The binder covered a patch of UDP-glucose 6-dehydrogenase from Corynebacterium variabile where a helical stretch rich in arginine and glutamate lay among loops bearing proline, valine and small polar residues.

Target sequence: MLGHPVTVLGAAFKPGSDDVRDSPALSVAEALRADGARVMVYDPVAVENARRVFPELHYASTLEGALEGAEALVVATDWREFREMDPIASRRRVARPLVFDGRNCLPTDDWAAAGWDVRRIPQRPS

Starting antibody Fv: VH: DVKLVESGGGLVKLGGSLKLSCAASGFTFSSHAMSWVRQTPEKRLELVATIYRSSGLTYHPDTMKGRFTISRDNAKNTLYLQMSSLKSEDTALYYCARGNYSTYSAMDYWGQGTTLTVSS VL: DVVMTQTPLSLPVSLGDPASISCRSSQSLSKSNGINALHWYLQKPGQSPKLLIYKASNRFSGVPDKFSGSGSGTDFTLKISRVEAEDQGVYFCSQSLQEPDTFGGGTKLEIK

Backbone model:
Amino acid sequence: MLGHPVTVLGAAFKPGSDDVRDSPALSVAEALRADGARVMVYDPVAVENARRVFPELHYASTLEGALEGAEALVVATDWREFREMDPIASRRRVARPLVFDGRNCLPTDDWAAAGWDVRRIPQRPS
Amino acid sequence: DVKLVESGGGLVKLGGSLKLSCAASGFTFSSHAMSWVRQTPEKRLELVATIYRSSGLTYHPDTMKGRFTISRDNAKNTLYLQMSSLKSEDTALYYCARGNYSTYSAMDYWGQGTTLTVSS
Amino acid sequence: DVVMTQTPLSLPVSLGDPASISCRSSQSLSKSNGINALHWYLQKPGQSPKLLIYKASNRFSGVPDKFSGSGSGTDFTLKISRVEAEDQGVYFCSQSLQEPDTFGGGTKLEIK
């Protein structure tokens, strides 16, 4: 909890955009930081916009760098890149294979077979 | 050698149904996203559907949604496309294509294609 | 959907001359790390498409070094340093940044 490295995958309001206004992903990232977690954020396109709004969060430039040493992952924007992640390769980079899938976009059985603790977060109505 | 072989194309009436297959060999099929891409008579390329590593994760463009269903059988190394409610604009050459994470989802190998003709 | 626009539609080229093909996208294809999700394919007459260039500038396995790709963001170029008869066909660009993958309309390269 305090000081635990947590990686949030996604910053954009929705996939295909660099818009971060009213982003659920950044709201989650900020709430985790406020609770004392060490939060790393990765998004394929929206990192610079996110940094301007929440400069106190840490931002990774690559997915691989974002995973390094993480004790939990939170999938917060349903990007194609995240659906294509290799759970075996990803497990080798994280410190703990724990993932919260907020967008129901990970193949749960494949991740579980690779040794991940996959937890679902109820999706909000659009 | 990576090999993709489509089959199941043919002549179908408007509103009819048809199921395409793509036999894959020469690679670990279950480790790749797979797509169906069609080439229209005007030679335009259009994505028809994508299925990710898990058979439960699929994408269908809005124009295909509800009519076409992509699926895979990883034990048989086979990709499928179930098509229904066929329209004249579905007449095309249908390709099976392999995605690759290392090329950032470029379609690095394509089959020879199978032709669907939709007639009135 | 990301619209991909290729120019020219037809490209007659003398044997041995260079050729250049342009692809423009309606949205940036750049990732936060500077990688561009833009790819090039060649469909030779009677054949299926084959991957030439991935991520804007990387040659796929077995592709000769006369093919080169460049560009970023929304503007991309494929260059062929010396055109030979075997290079004839239709060249397509595509993007994979967001669903659905979309393709340019094609550029037909012919020896004149």

Binder residues carry H: for the heavy chain or L: for the light chain and are numbered sequentially along each; target residues have no prefix. All structures, and the effects drawn from comparing them, were computed rather than measured. Each mutant was made from and compared with the baseline, the best design up to that point.

The predicted effect of L:asparagine 33 to serine on binding was neutral. The starting design could not be placed reliably on the target, so the original contacts of this CDR-L1 residue were unknown. L:Ser33 formed a backbone-to-backbone hydrogen bond with Ser61, but the mutation was not kept.

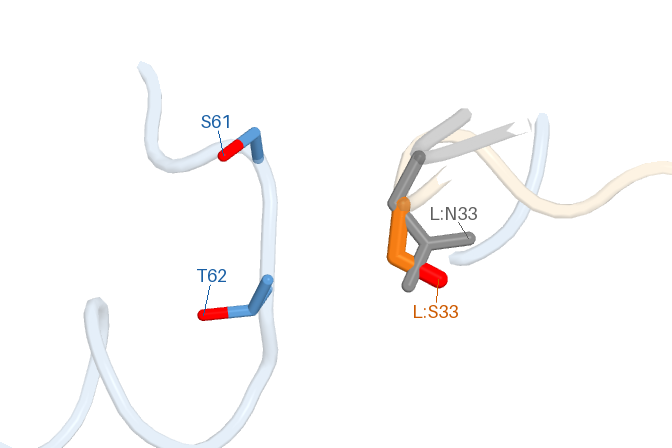
L:asparagine 33 to serine, with the old side chain in gray, the new one in orange, and target Ser61 and Thr62 in blue. Each close-up shows one of several predicted models, with close polar atoms joined by dashes; only those that persist from model to model count as bonds in the text.

With H:alanine 33 to valine included, the binder was expected to underperform the baseline. Neither version had a dependable binding pose, so no contact could explain the cost of a branched side chain at this CDR-H1 position. Alanine stayed.

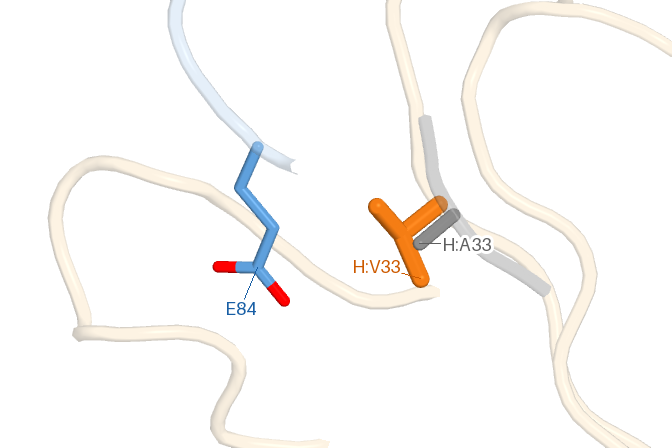
H:alanine 33 to valine, shown with target Glu84.

Within CDR-H3, changing H:tyrosine 104 to tryptophan decreased predicted affinity. The mutation enlarged the ring and removed a hydroxyl, but the binder's placement was uncertain before and after, leaving the cause open. Tyrosine was retained.

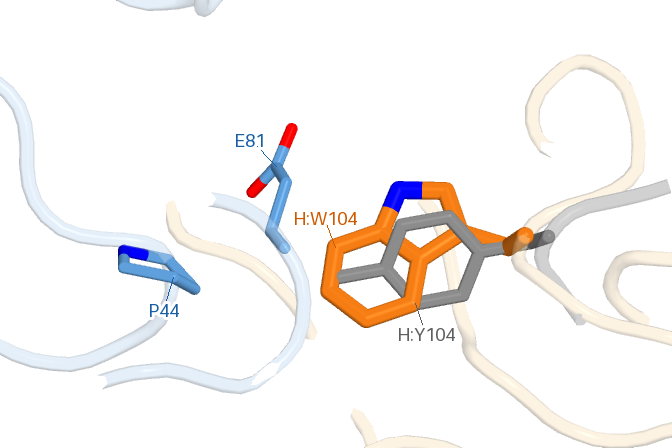
H:tyrosine 104 to tryptophan, shown with target Pro44 and Glu81.

Under L:serine 32 to threonine, modelled binding was better, and this mutant became the baseline. A credible pose emerged, with L:Thr32 of CDR-L1 hydrogen bonding to the backbone of Asp43 and Pro44, pairing its own backbone with that of Pro44, and resting against Val47 and Ser61. Threonine preserved the hydroxyl while adding a methyl group, which may have improved packing and steadied the hydroxyl against the target loop.

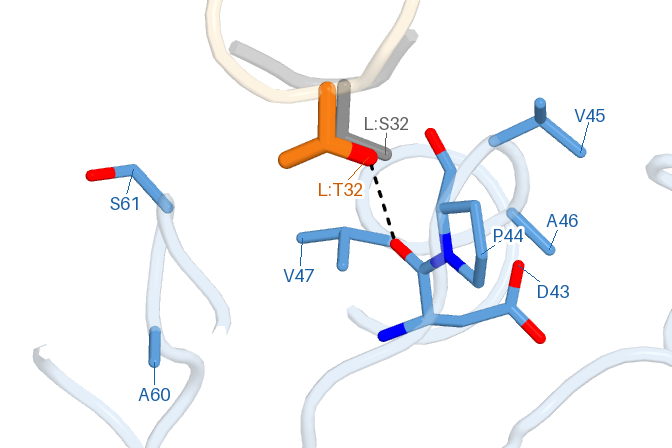
L:serine 32 to threonine, shown with target Asp43 through Val47, Ala60 and Ser61.

Predicted engagement by the mutant combining H:leucine 57 to glutamate with L:serine 96 to alanine waned. In CDR-H2, H:Leu57 had lain against Arg83, Cys105 and Pro107; glutamate kept only Arg83, and H:Ser54 also lost Pro107. In CDR-L3, L:Ala96 preserved the backbone hydrogen bond to Arg80. A carboxylate probably suited the nonpolar patch poorly, although neither mutation was tested alone. Both were dropped.

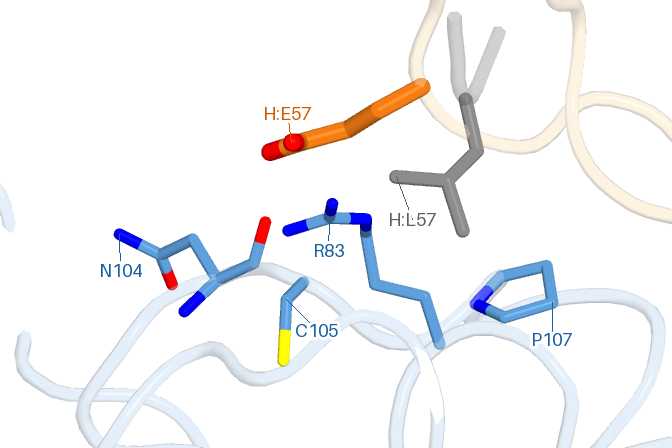
H:leucine 57 to glutamate, shown with target Arg83, Asn104, Cys105 and Pro107.

The computed effect of L:glutamate 99 to arginine on binding was strongly negative. L:Glu99 in CDR-L3 had formed a salt bridge with Arg83, and with the charge reversed the binder no longer had a reliable pose. Losing that pairing and bringing positive charges together was the likely cause, and glutamate stayed.

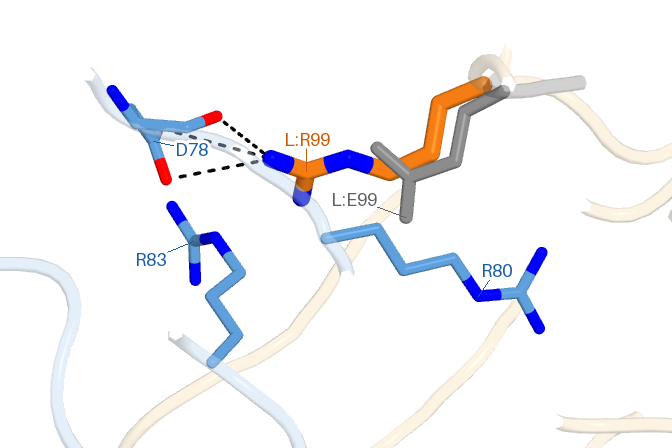
L:glutamate 99 to arginine, shown with target Asp78, Arg80 and Arg83.

With L:serine 30 to leucine and L:asparagine 33 to aspartate both included, the binder was predicted to outbind the baseline by a wide margin, and the pair was carried forward. L:Ser30 had grazed Pro44 and Val45, and leucine merely brushed Val45. L:Asn33 had only skimmed Ser61 and Thr62, whereas aspartate made a backbone-to-backbone hydrogen bond with Ser61 and settled against Thr62. Tyr42 also gained a hydrogen bond from L:Lys31 and packing from L:Thr32. This suggested a better seating of CDR-L1 as a whole, though the gain could not be assigned to either mutation.

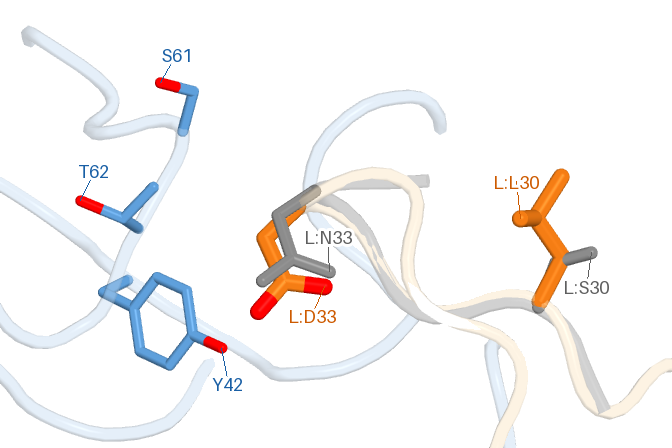
L:asparagine 33 to aspartate and L:serine 30 to leucine, shown with target Tyr42, Ser61 and Thr62.

Within CDR-L3, changing L:leucine 97 to alanine sharply decreased predicted affinity. Leucine had rested on Val45, and the alanine mutant could not be placed with confidence. A methyl group was presumably too short to maintain this hydrophobic contact, and leucine remained.

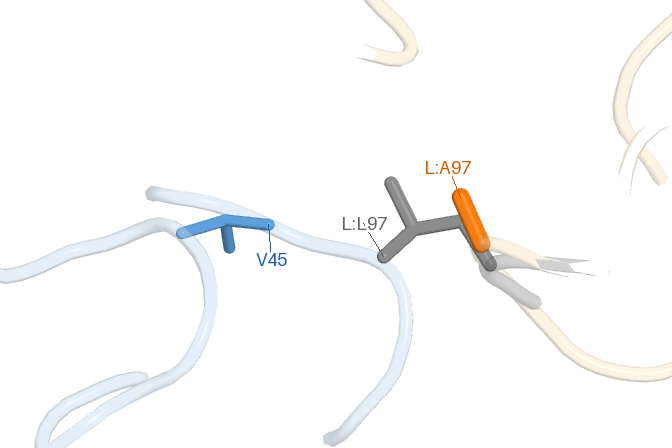
L:leucine 97 to alanine, shown with target Val45.

Under H:arginine 53 to lysine, modelled binding was essentially unaffected. The CDR-H2 arginine had formed a salt bridge with Asp86, while lysine made only glancing contact with Met85, Asp86 and Asp110. That bridge therefore seemed dispensable, at least while a positive charge remained. The baseline stood.

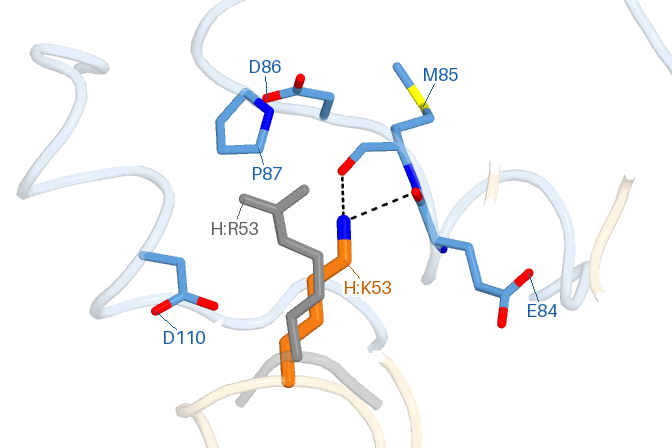
H:arginine 53 to lysine, shown with target Glu84 through Pro87 and Asp110.

Predicted engagement by the H:serine 105 to tyrosine mutant persisted almost unchanged. This CDR-H3 position traded a hydrogen bond to Glu84 for packing against Arg80 and Glu84. H:Arg53 gained a hydrogen bond to the Glu84 backbone, but H:Tyr52 lost its packing against Arg80 and L:Lys31 its bond to Tyr42. Gains and losses apparently cancelled, and the mutation was not adopted.

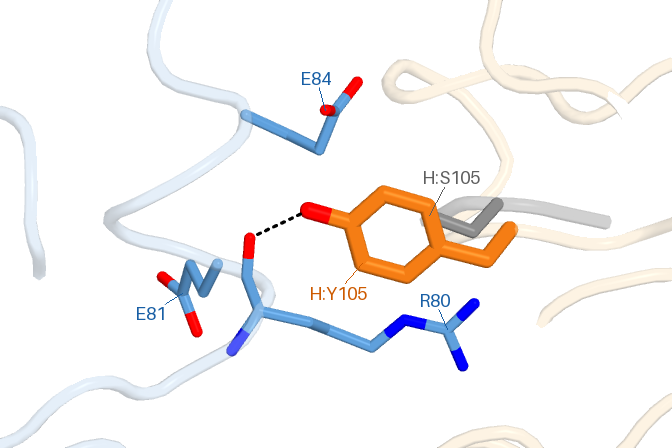
H:serine 105 to tyrosine, shown with target Arg80, Glu81 and Glu84.

The joint effect of H:leucine 57 to isoleucine and L:lysine 31 to leucine on computed binding was negative. Isoleucine kept Pro107 and exchanged Cys105 for Arg83 and Leu106. L:Leu31 leaned on Pro44 but gave up the lysine's salt bridge with Glu81 and hydrogen bond to Tyr42. A new backbone hydrogen bond from H:Ser54 to Asp110 and contact between L:Leu97 and Trp79 did not compensate. The lost charge pair was a plausible cause, though never isolated, and both mutations were discarded.

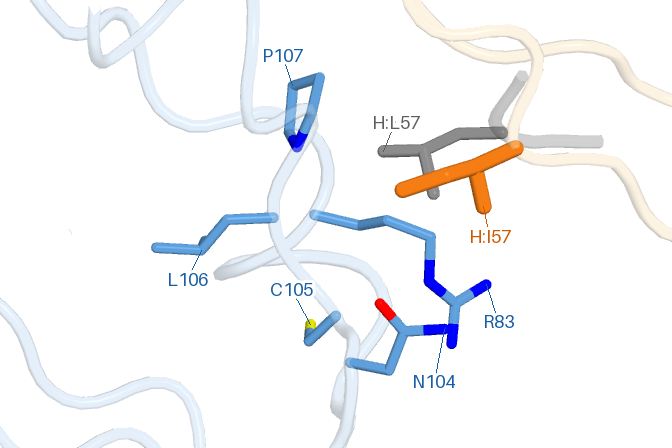
H:leucine 57 to isoleucine, shown with target Arg83 and Asn104 through Pro107.

With H:tyrosine 52 to isoleucine included, the binder was expected to track the baseline closely. The CDR-H2 tyrosine had covered Arg80, Arg83 and Glu84; isoleucine left Arg80 and reached Pro107, while H:Tyr101 gained a hydrogen bond to the Glu81 backbone. The site appeared to accept aliphatic as well as aromatic bulk, and tyrosine stayed.

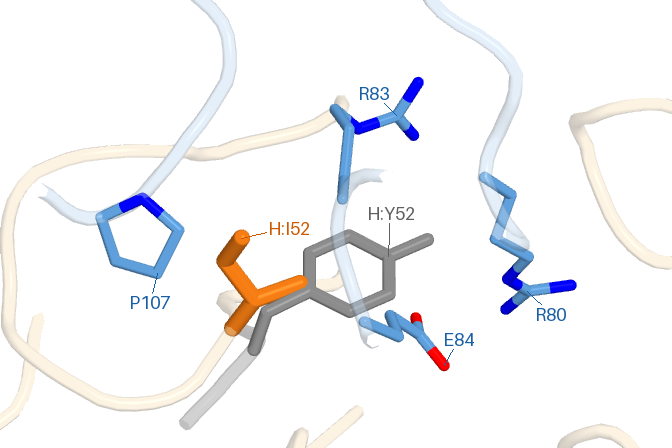
H:tyrosine 52 to isoleucine, shown with target Arg80, Arg83, Glu84 and Pro107.

Changing L:leucine 30 to valine together with L:leucine 97 to proline greatly decreased predicted affinity. L:Val30 brushed Val45 as leucine had, but L:Pro97 lost the hold on Val45 and scarcely reached Arg80. H:Tyr104 lost its hydrogen bond and packing with Glu81, and L:Lys31 its bond to Tyr42, although L:Thr32 gained one to the Val45 backbone. Given the earlier alanine result, the short, rigid proline was the likelier cause, but valine could not be cleared. Neither was kept.

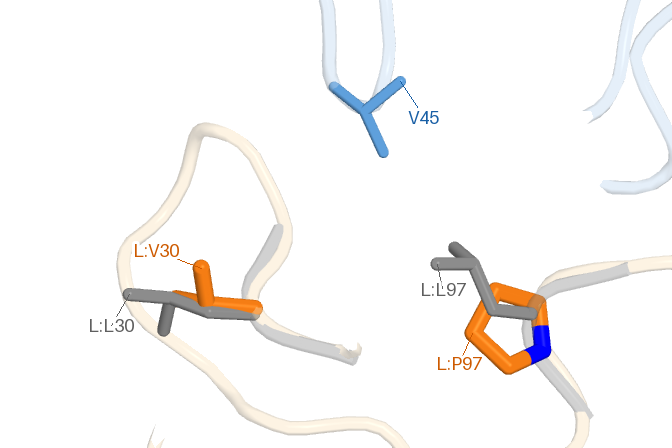
L:leucine 97 to proline and L:leucine 30 to valine, shown with target Val45.

Under H:serine 105 to phenylalanine, modelled binding was better, and the mutant became the baseline. In place of serine's hydrogen bond to Glu84, the ring lay across Arg80, Glu81 and Glu84, probably on the nonpolar stems of their side chains. The H:Arg53 backbone gained a hydrogen bond to Glu84, and H:Tyr101 packed against Glu81 and bonded to its backbone. H:Leu57 lost Cys105, and L:Lys31 its bond to Tyr42. Since tyrosine had brought no gain here, its hydroxyl may have prevented the same fit.

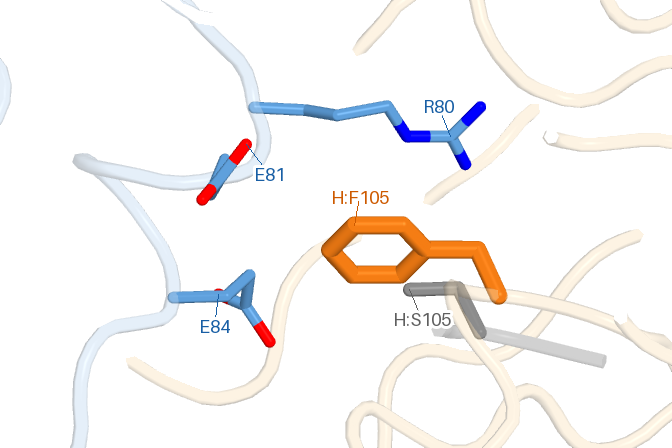
H:serine 105 to phenylalanine, shown with target Arg80, Glu81 and Glu84.

Predicted engagement by the L:glutamine 98 to leucine mutant held about steady. Leucine kept this CDR-L3 position's contact with Gly16 and added Trp79. The extra nonpolar contact brought no evident benefit, and glutamine remained.

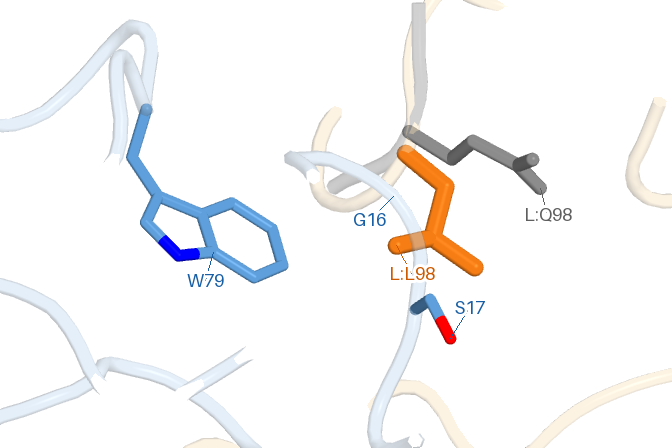
L:glutamine 98 to leucine, shown with target Gly16, Ser17 and Trp79.

The computed effect of H:phenylalanine 105 to leucine on binding was strongly negative. Leucine retained Arg80 but no longer reached Glu81 or Glu84. H:Tyr52 lost its hydrogen bond and packing with Arg83, and H:Arg53 bonded to the Glu84 backbone instead of holding that residue through its own backbone. Hydrophobicity alone seemed insufficient without the breadth of a flat ring, and phenylalanine stayed.

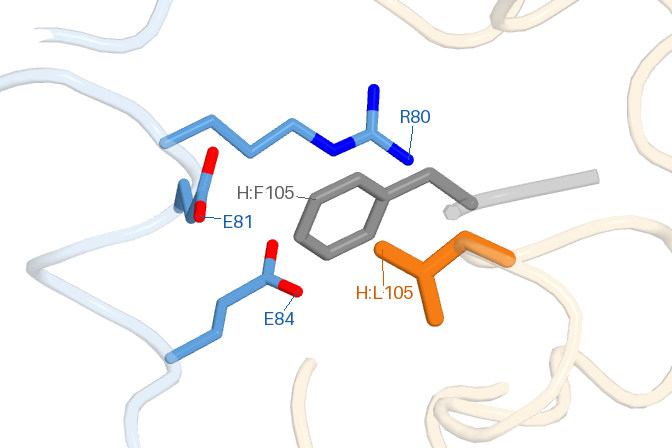
H:phenylalanine 105 to leucine, shown with target Arg80, Glu81 and Glu84.

The best design combined L:serine 30 to leucine, L:serine 32 to threonine, L:asparagine 33 to aspartate and H:serine 105 to phenylalanine. It had a confidently modelled interface and was predicted to bind far better than the start.

Its sequence: VH: DVKLVESGGGLVKLGGSLKLSCAASGFTFSSHAMSWVRQTPEKRLELVATIYRSSGLTYHPDTMKGRFTISRDNAKNTLYLQMSSLKSEDTALYYCARGNYSTYFAMDYWGQGTTLTVSS VL: DVVMTQTPLSLPVSLGDPASISCRSSQSLLKTDGINALHWYLQKPGQSPKLLIYKASNRFSGVPDKFSGSGSGTDFTLKISRVEAEDQGVYFCSQSLQEPDTFGGGTKLEIK

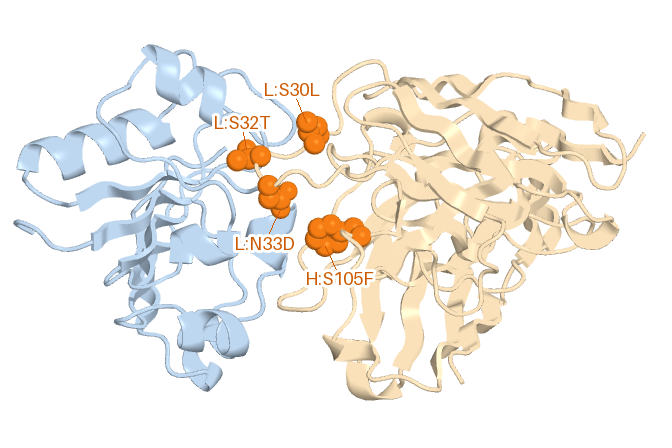
The whole final complex, with the target in pale blue, the binder in pale orange, and side chains that differ from the start as orange spheres.

The predictions favored a binder that held both the Tyr42 to Val47 segment and the charged stretch from Arg80 to Glu84. On the first, they favored a branched, hydroxyl-bearing side chain at L:Thr32 and a full-length hydrophobic one at L:Leu97. L:Leu30 and L:Asp33 helped as a pair, although the aspartate ended up near the like-charged Glu81. On the second, they favored an aromatic ring without a hydroxyl at H:Phe105, alongside complementary charges: L:Glu99 with Arg83, L:Lys31 with Glu81, and the untested L:Asp101 with Arg80. H:Tyr101 and H:Tyr104 added packing and hydrogen bonds at Glu81, while H:Tyr52, H:Arg53 and L:Gln98 each tolerated the replacement tried.

The predictions weighed most heavily against a positive charge in place of L:Glu99, a shortened L:Leu97, and leucine in place of H:Phe105. Enlarging H:Ala33 or H:Tyr104 was disfavored in the starting design. Charging H:Leu57 or making L:Lys31 nonpolar also looked unfavorable, though that evidence came only from double mutants.